Designing a minibinder for a FluMu N-terminal domain protein

The target is the Mu-like prophage FluMu N-terminal domain-containing protein of Mizugakiibacter sediminis, possibly just one domain of it.

Target sequence: MPLQTLITVTAKRDGFRRAGRAWSTAPTTVPADAFDTDQLAALHREPMLVVEERQAEAPEGDAEPVKAEAPEGNTKSAKKAGK

Its site spans strands and loops, which face a 94-residue helical minibinder.

Starting binder: SELSPRARARAARFIRRAARRLGYPLSEDDIENLVSAWRLLLLYLAGEADGGSEAAYARYFSPAQLGLFFDLRAYYSPRYPELMREIEREVARQ

In silico complex, binder last:
């Protein structure tokens, strides 16, 4: 079973940008492998963001919904499900 | 309330040039955050000109956006004080 690292990012304010995107006050969960090492470091050290990391079993080909994979948030339609 | 693409590009160019001149290493995200601060400062000044009350500010941005403005200013002013002063001066000129 493949493991993946997930990060949940919550911004202190809607619209604060790091790692190439704007974040929101609603928690957003994304795979950590969507970011390079420098981006991940930037997220973790950023005082405007609360970043939680966890390991999870990767959903097998289970693509995120078209709109938001996070429980809520800015509706990040930009999808990493390269299909 | 949104900057036009031309106004956004102008703000970004101002910020990039000032940061380079001042020797401040800004990421692209910092540039975009500061463009947001630029836009929010324009709205903030509009609210001040409209009386400076909470109702006046609410005509221009939400409480969340007002919070973002103050947090961005608090974030960048101690990190890049000369740049923030230049941004504030330039925005106020408009």
């Amino acid at each position: 079973m493949p493991l993946q690292t997930l990060i949940t990012v919550t911004a202190k304010r809607d619209g604060f940008r790091r790692a190439g995107r704007a974040w929101s006050t609603a928690p957003t969960t994304v795979p950590a492998d969507a970011f390079d090492t420098d981006q991940l470091a930037a997220l973790h050290r950023e005082p405007m963001l609360v970043v939680e990391e966890r390991q999870a079993e990767a959903p097998e080909g289970d693509a995120e919904p078209v709109k938001a994979e996070a429980p809520e948030g800015n509706t990040k339609s930009a999808k990493k499900a390269g299909k | 309330s949104e900057l036009s693409p031309r106004a956004r590009a102008r703000a970004a160019r101002f910020i990039r040039r000032a940061a380079r001149r001042l020797g401040y290493p800004l990421s692209e995200d910092d540039i975009e955050n500061l463009v947001s601060a630029w836009r929010l400062l324009l709205l903030y000044l509009a609210g001040e000109a409209d009386g400076g009350s909470e109702a006046a500010y609410a005509r221009y941005f939400s409480p969340a956006q007002l919070g973002l403005f103050f947090d961005l200013r608090a974030y960048y002013s101690p990190r890049y004080p000369e740049l923030m002063r230049e941004i504030e001066r330039e925005v106020a000129r408009q």

The target's strands supply G15, F16, R17, R18 and R21, and its loops add K12, R13, D14, A19, G20, E46, P47 and M48. The starting binder meets them with D29, D30, E32 and N33 on helix 2, and L68, D71, L72 and Y75 on helix 4. All structures and binding changes here are computed rather than measured. Each variant is built on the current lead and compared with it.

After L72F and Y75L, the predicted affinity is lower. Binder position 72 still rests against the target's F16. Leucine at 75 keeps touching target F16 and P47, but loses M48 and the tyrosine's hydrogen bonds to R18 and E46. The binder's Y76 picks up a bond to R18, apparently too little compensation, though either swap could be responsible.

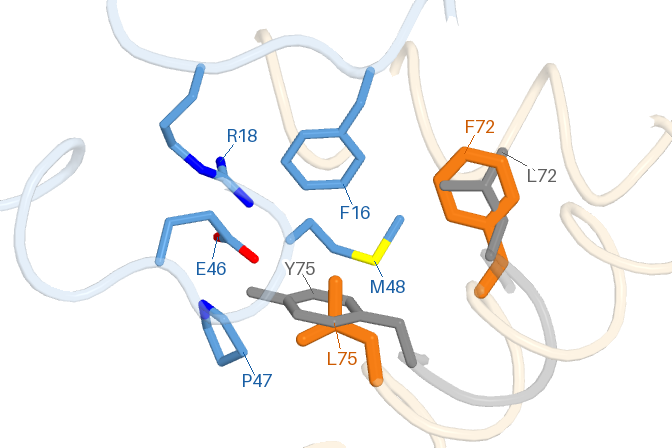
L72F and Y75L beside target F16, R18, E46, P47 and M48, with old side chains gray, new ones orange and target residues blue. Only one of the repeated predictions is pictured each time, with dashes for its possible hydrogen bonds; the text counts only contacts that most of the models share.

As for A7E and S27D, the binder is predicted to bind better. In a binder loop, S27 only grazes the target's R18, whereas aspartate forms a salt bridge with it, a close pairing of opposite charges. Position 7 on helix 1 has no lasting target contact before or after. The bridge is the likelier cause, although the swaps are not tested separately. Both enter the current lead.

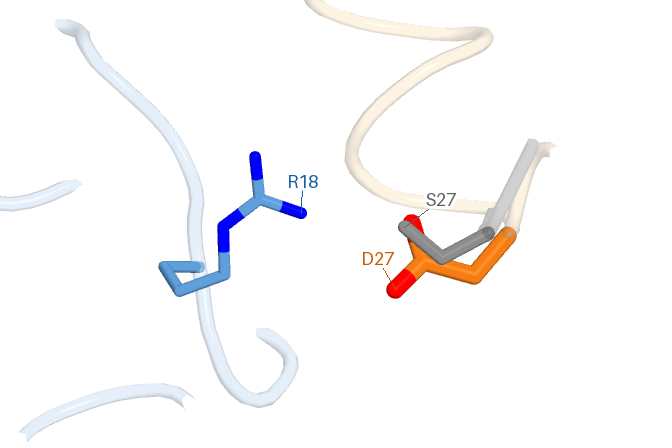
S27D beside target R18.

For Q65E, the model expects binding to hold. Neither side chain at this helix 4 position keeps contact with the target, and the swap is not carried forward.

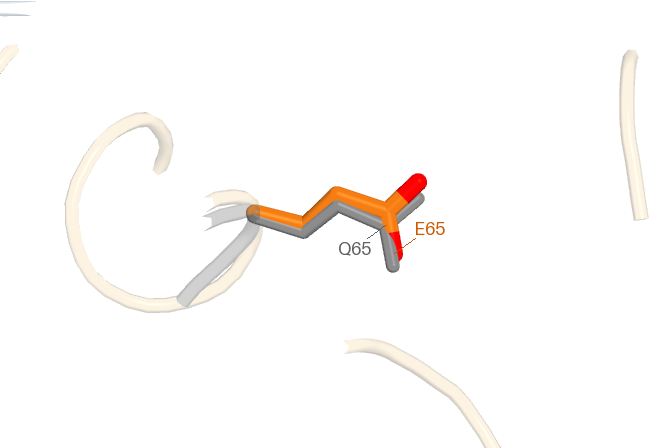
Q65E, with the old binder laid onto the new pose and no target residue close enough to draw.

The predicted verdict on D27L with N33D is a large setback. In the current lead, D27 pairs with target R18, while N33 lies against target F16 and R17 and hydrogen-bonds to the R17 backbone. Leucine removes the charge at 27, and aspartate removes the amide at 33. The model cannot place this variant reliably, so its contacts are unknown.

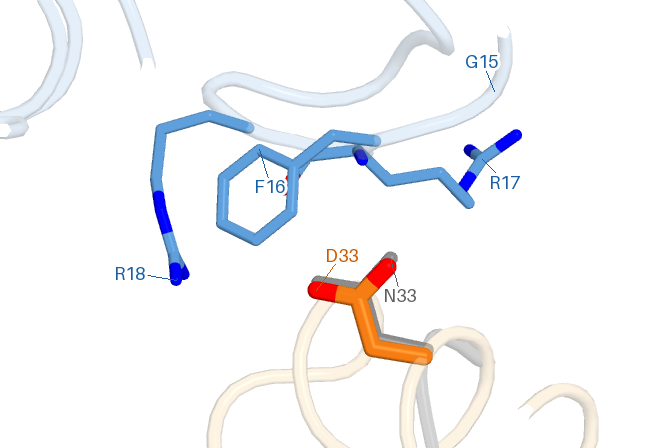
N33D laid onto the earlier pose, beside target G15, F16, R17 and R18.

The N33L variant's predicted binding falls far short of the current lead's. Leucine still touches target F16 and R17, but the backbone hydrogen bond disappears, as does the bridge from binder D27 to target R18. Leucine is close to asparagine in size, which suggests that filling this space is not enough without the polar group.

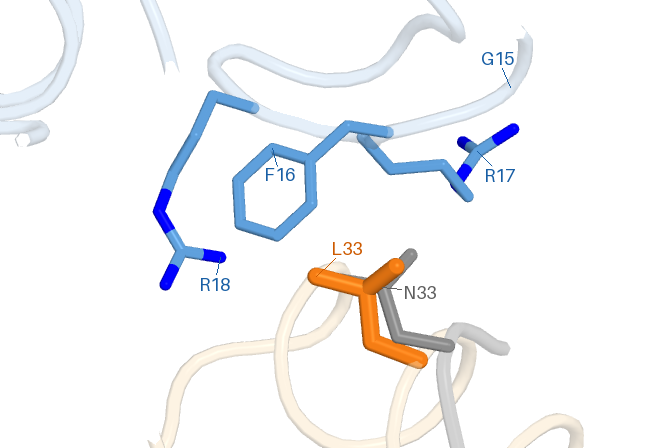
N33L beside target G15, F16, R17 and R18.

Following D30E and L72R, the modelled complex is less stable. The binder's E30 keeps the salt bridge to target R18, and R72 still touches target F16, but binder D27 loses its bridge. The longer glutamate may disturb the arrangement around R18, or an added positive charge may suit this arginine-rich site poorly.

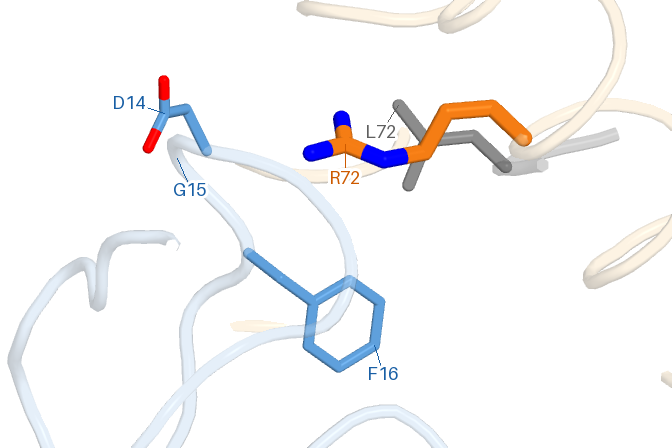
L72R beside target D14, G15 and F16.

After N33D alone, the computed affinity is far lower. No dependable pose emerges, even with the binder's D27 intact. Aspartate has nearly the shape of asparagine, but its charged side chain cannot donate a hydrogen bond. Together with the leucine result, this suggests that the target's R17 backbone needs the amide as a partner.

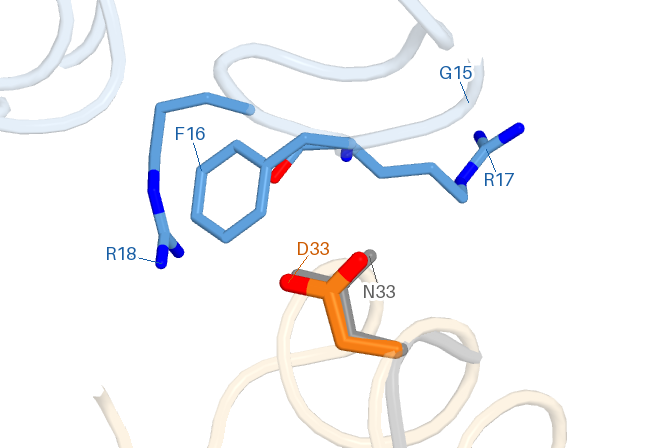
N33D alone, laid onto the earlier pose near target G15, F16, R17 and R18.

As for D29S and Y75W, the binder ends up binding far worse in the prediction. Binder D29 normally nestles against target R17 and R18, bridges to R17, and hydrogen-bonds to the backbone of A19 and G20. Serine is shorter and uncharged, while tryptophan at 75 is bulkier than tyrosine and lacks its hydroxyl. Either could matter, and the new pose is too uncertain to tell.

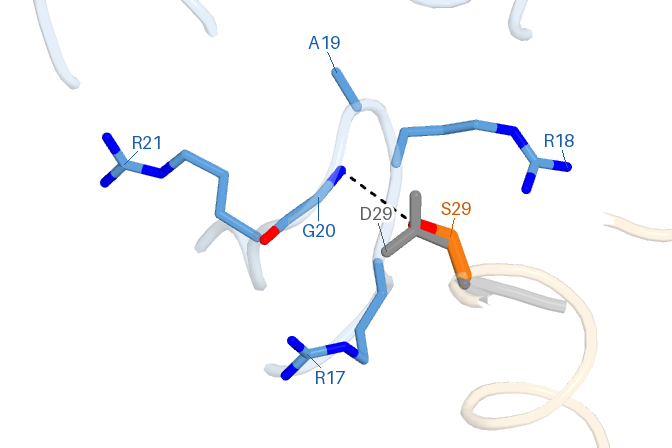
D29S beside target R17, R18, A19, G20 and R21.

For E32P and Y75F, the model expects binding to fall sharply. It finds no trustworthy placement. The binder's E32 had leaned on target R17, and proline may distort helix 2 there. Phenylalanine keeps the ring at 75 but drops the hydroxyl that bonds to target R18 and E46. The two effects cannot be separated.

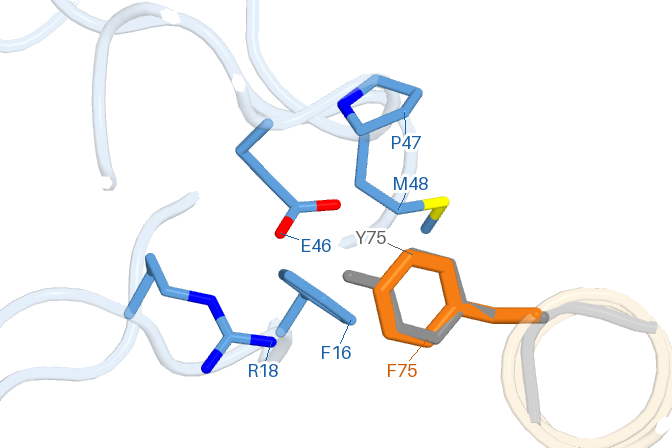
Y75F laid onto the earlier pose, beside target F16, R18, E46, P47 and M48.

D30Q amounts to a large predicted setback. The salt bridge to target R18 dwindles to a glancing touch, and the binder's Y75 also loses its hydrogen bond to that arginine. Since glutamate kept the bridge and glutamine does not, negative charge at 30 probably helps hold R18 in position for its other partners.

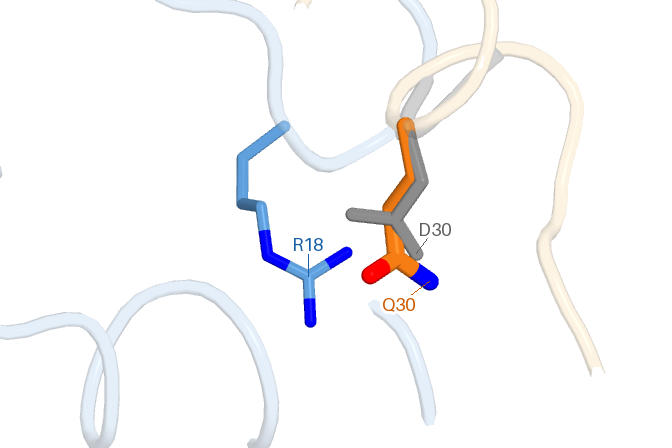
D30Q beside target R18.

The variant with D27Q and L68E underperforms the current lead in predicted binding. Glutamine at 27 merely brushes target R18, where aspartate made a salt bridge. Glutamate at 68 hardly reaches target R13, against which leucine had packed. Both losses may contribute, and placing an acid near an arginine evidently does not guarantee a bridge.

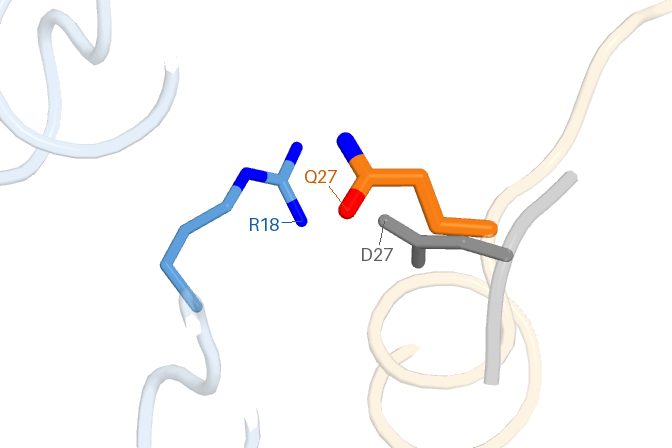
D27Q beside target R18.

Following G67L and D71A, the computed complex is much less stable. The binder's D71 had packed against target R13 and bridged to it, with G67 just grazing it. Neither replacement holds a target contact. The binder shifts, its L72 and Y75 leave target F16, and Y75 loses its bond to target R18. Lost charge at 71 or added bulk at 67 could drive the movement.

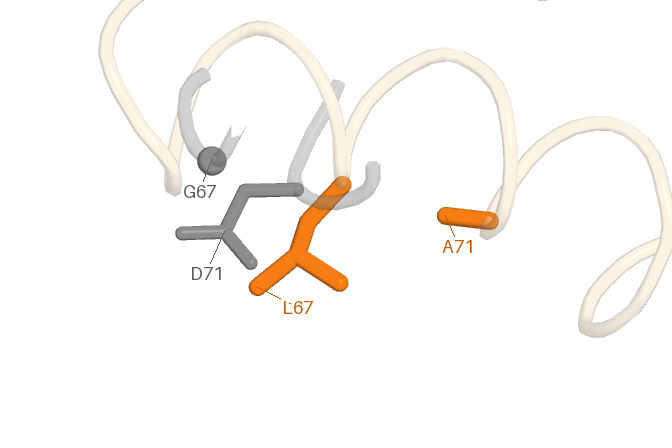
G67L and D71A, with the old binder laid onto the new pose and no target residue close enough to draw.

After D29W and N33Q, the expected affinity is far lower. The variant has no reliable pose. Both original side chains are short and hydrogen-bond to the target's backbone, an interaction sensitive to distance and angle. Tryptophan's bulk and lack of charge, or glutamine's extra length, could spoil that fit.

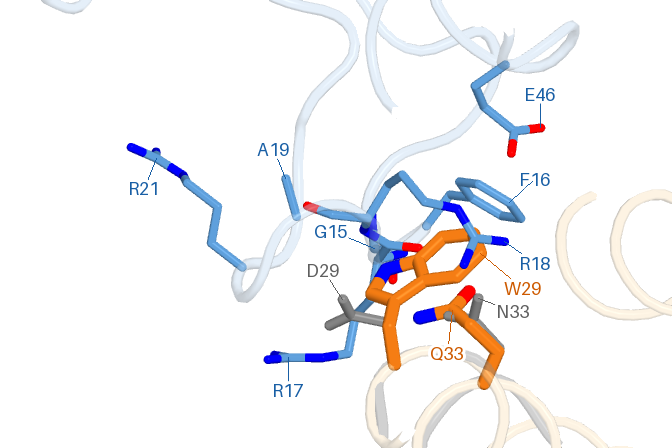
D29W and N33Q laid onto the earlier pose, near target residues including F16, R17, R18 and A19.

As for P78A, the modelled binder ends up binding better. Neither residue at this helix 4 position steadily touches the target, so contacts do not explain the gain. Alanine generally suits helices better than proline and might steady the segment carrying the binder's Y75. The swap joins the current lead.

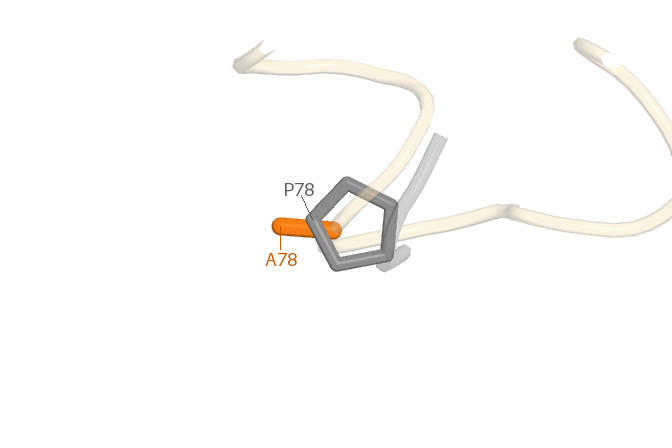
P78A, with no target residue close enough to draw.

For D71Y and Y76L, the model expects a steep fall in binding. Tyrosine at 71 gives up the packing and salt bridge with target R13 and only skims target M48. Leucine at 76 loses a faint contact with target R18, and the binder's R79 now sits near that arginine. The lost bridge and like-charge repulsion are both plausible causes.

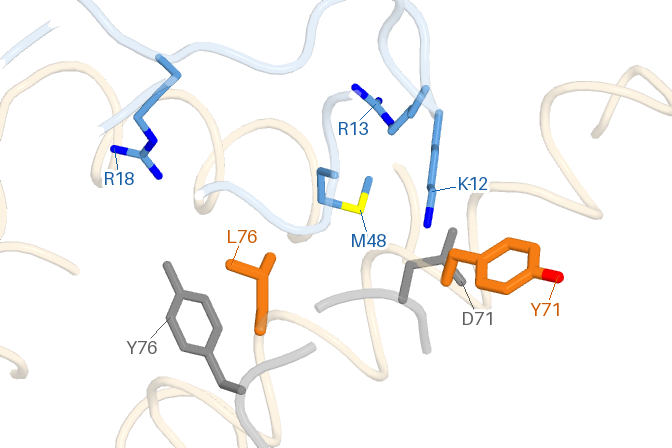
D71Y and Y76L beside target K12, R13, R18 and M48.

The prediction for Q65E with L68F is a setback. The binder shifts, and its previously unengaged position 65 bridges to target R13, while F68 and D71 lose hold of that residue and L72 leaves target F16. New contacts from binder Y60, S62 and P63 to target R13, M48 and P47, respectively, do not appear to compensate. Q65E alone was neutral, which points to L68F or the combination.

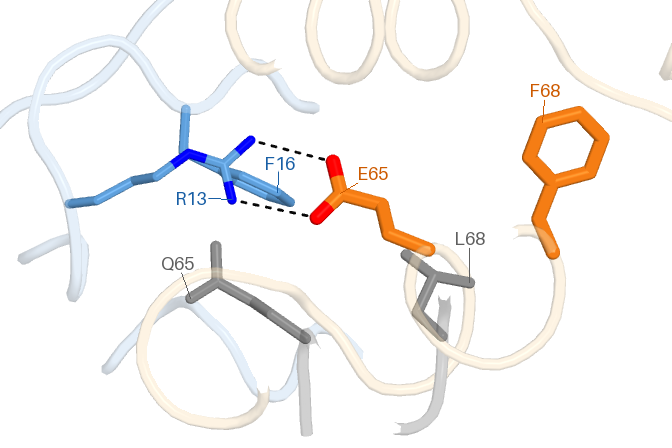
Q65E and L68F near target R13 and F16, with the old binder laid onto the new pose.

The best design overall carries A7E, S27D and P78A. It is predicted to bind far better than the starting binder, with a confidently modelled interface.

Final binder: SELSPRERARAARFIRRAARRLGYPLDEDDIENLVSAWRLLLLYLAGEADGGSEAAYARYFSPAQLGLFFDLRAYYSARYPELMREIEREVARQ

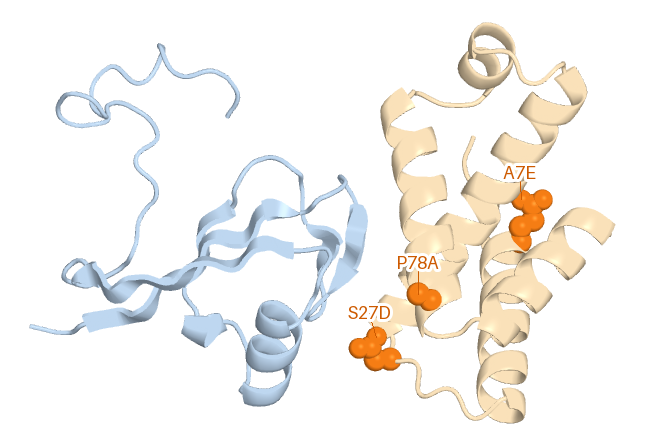
The final complex, with the target pale blue, the binder pale orange, and the side chains from A7E, S27D and P78A as orange spheres.

The predictions favor a binder that meets the target's arginines with well-placed acids: D27 and D30 for R18, D29 for R17, and D71 for R13. They favor short polar side chains, D29 and N33, against the target's backbone, and a tyrosine at 75 that packs against target F16 and M48 while bonding to R18 and E46. Binder L68, L72 and E32 add packing against target R13, F16 and R17, respectively, and alanine is preferred to proline at 78. The clearest things to avoid are losing the amide at 33 or the charge at 30. Paired swaps also argue, less directly, against removing the other bridging acids, replacing Y75, putting proline in helix 2, or adding bulk or charge at 68 and 72.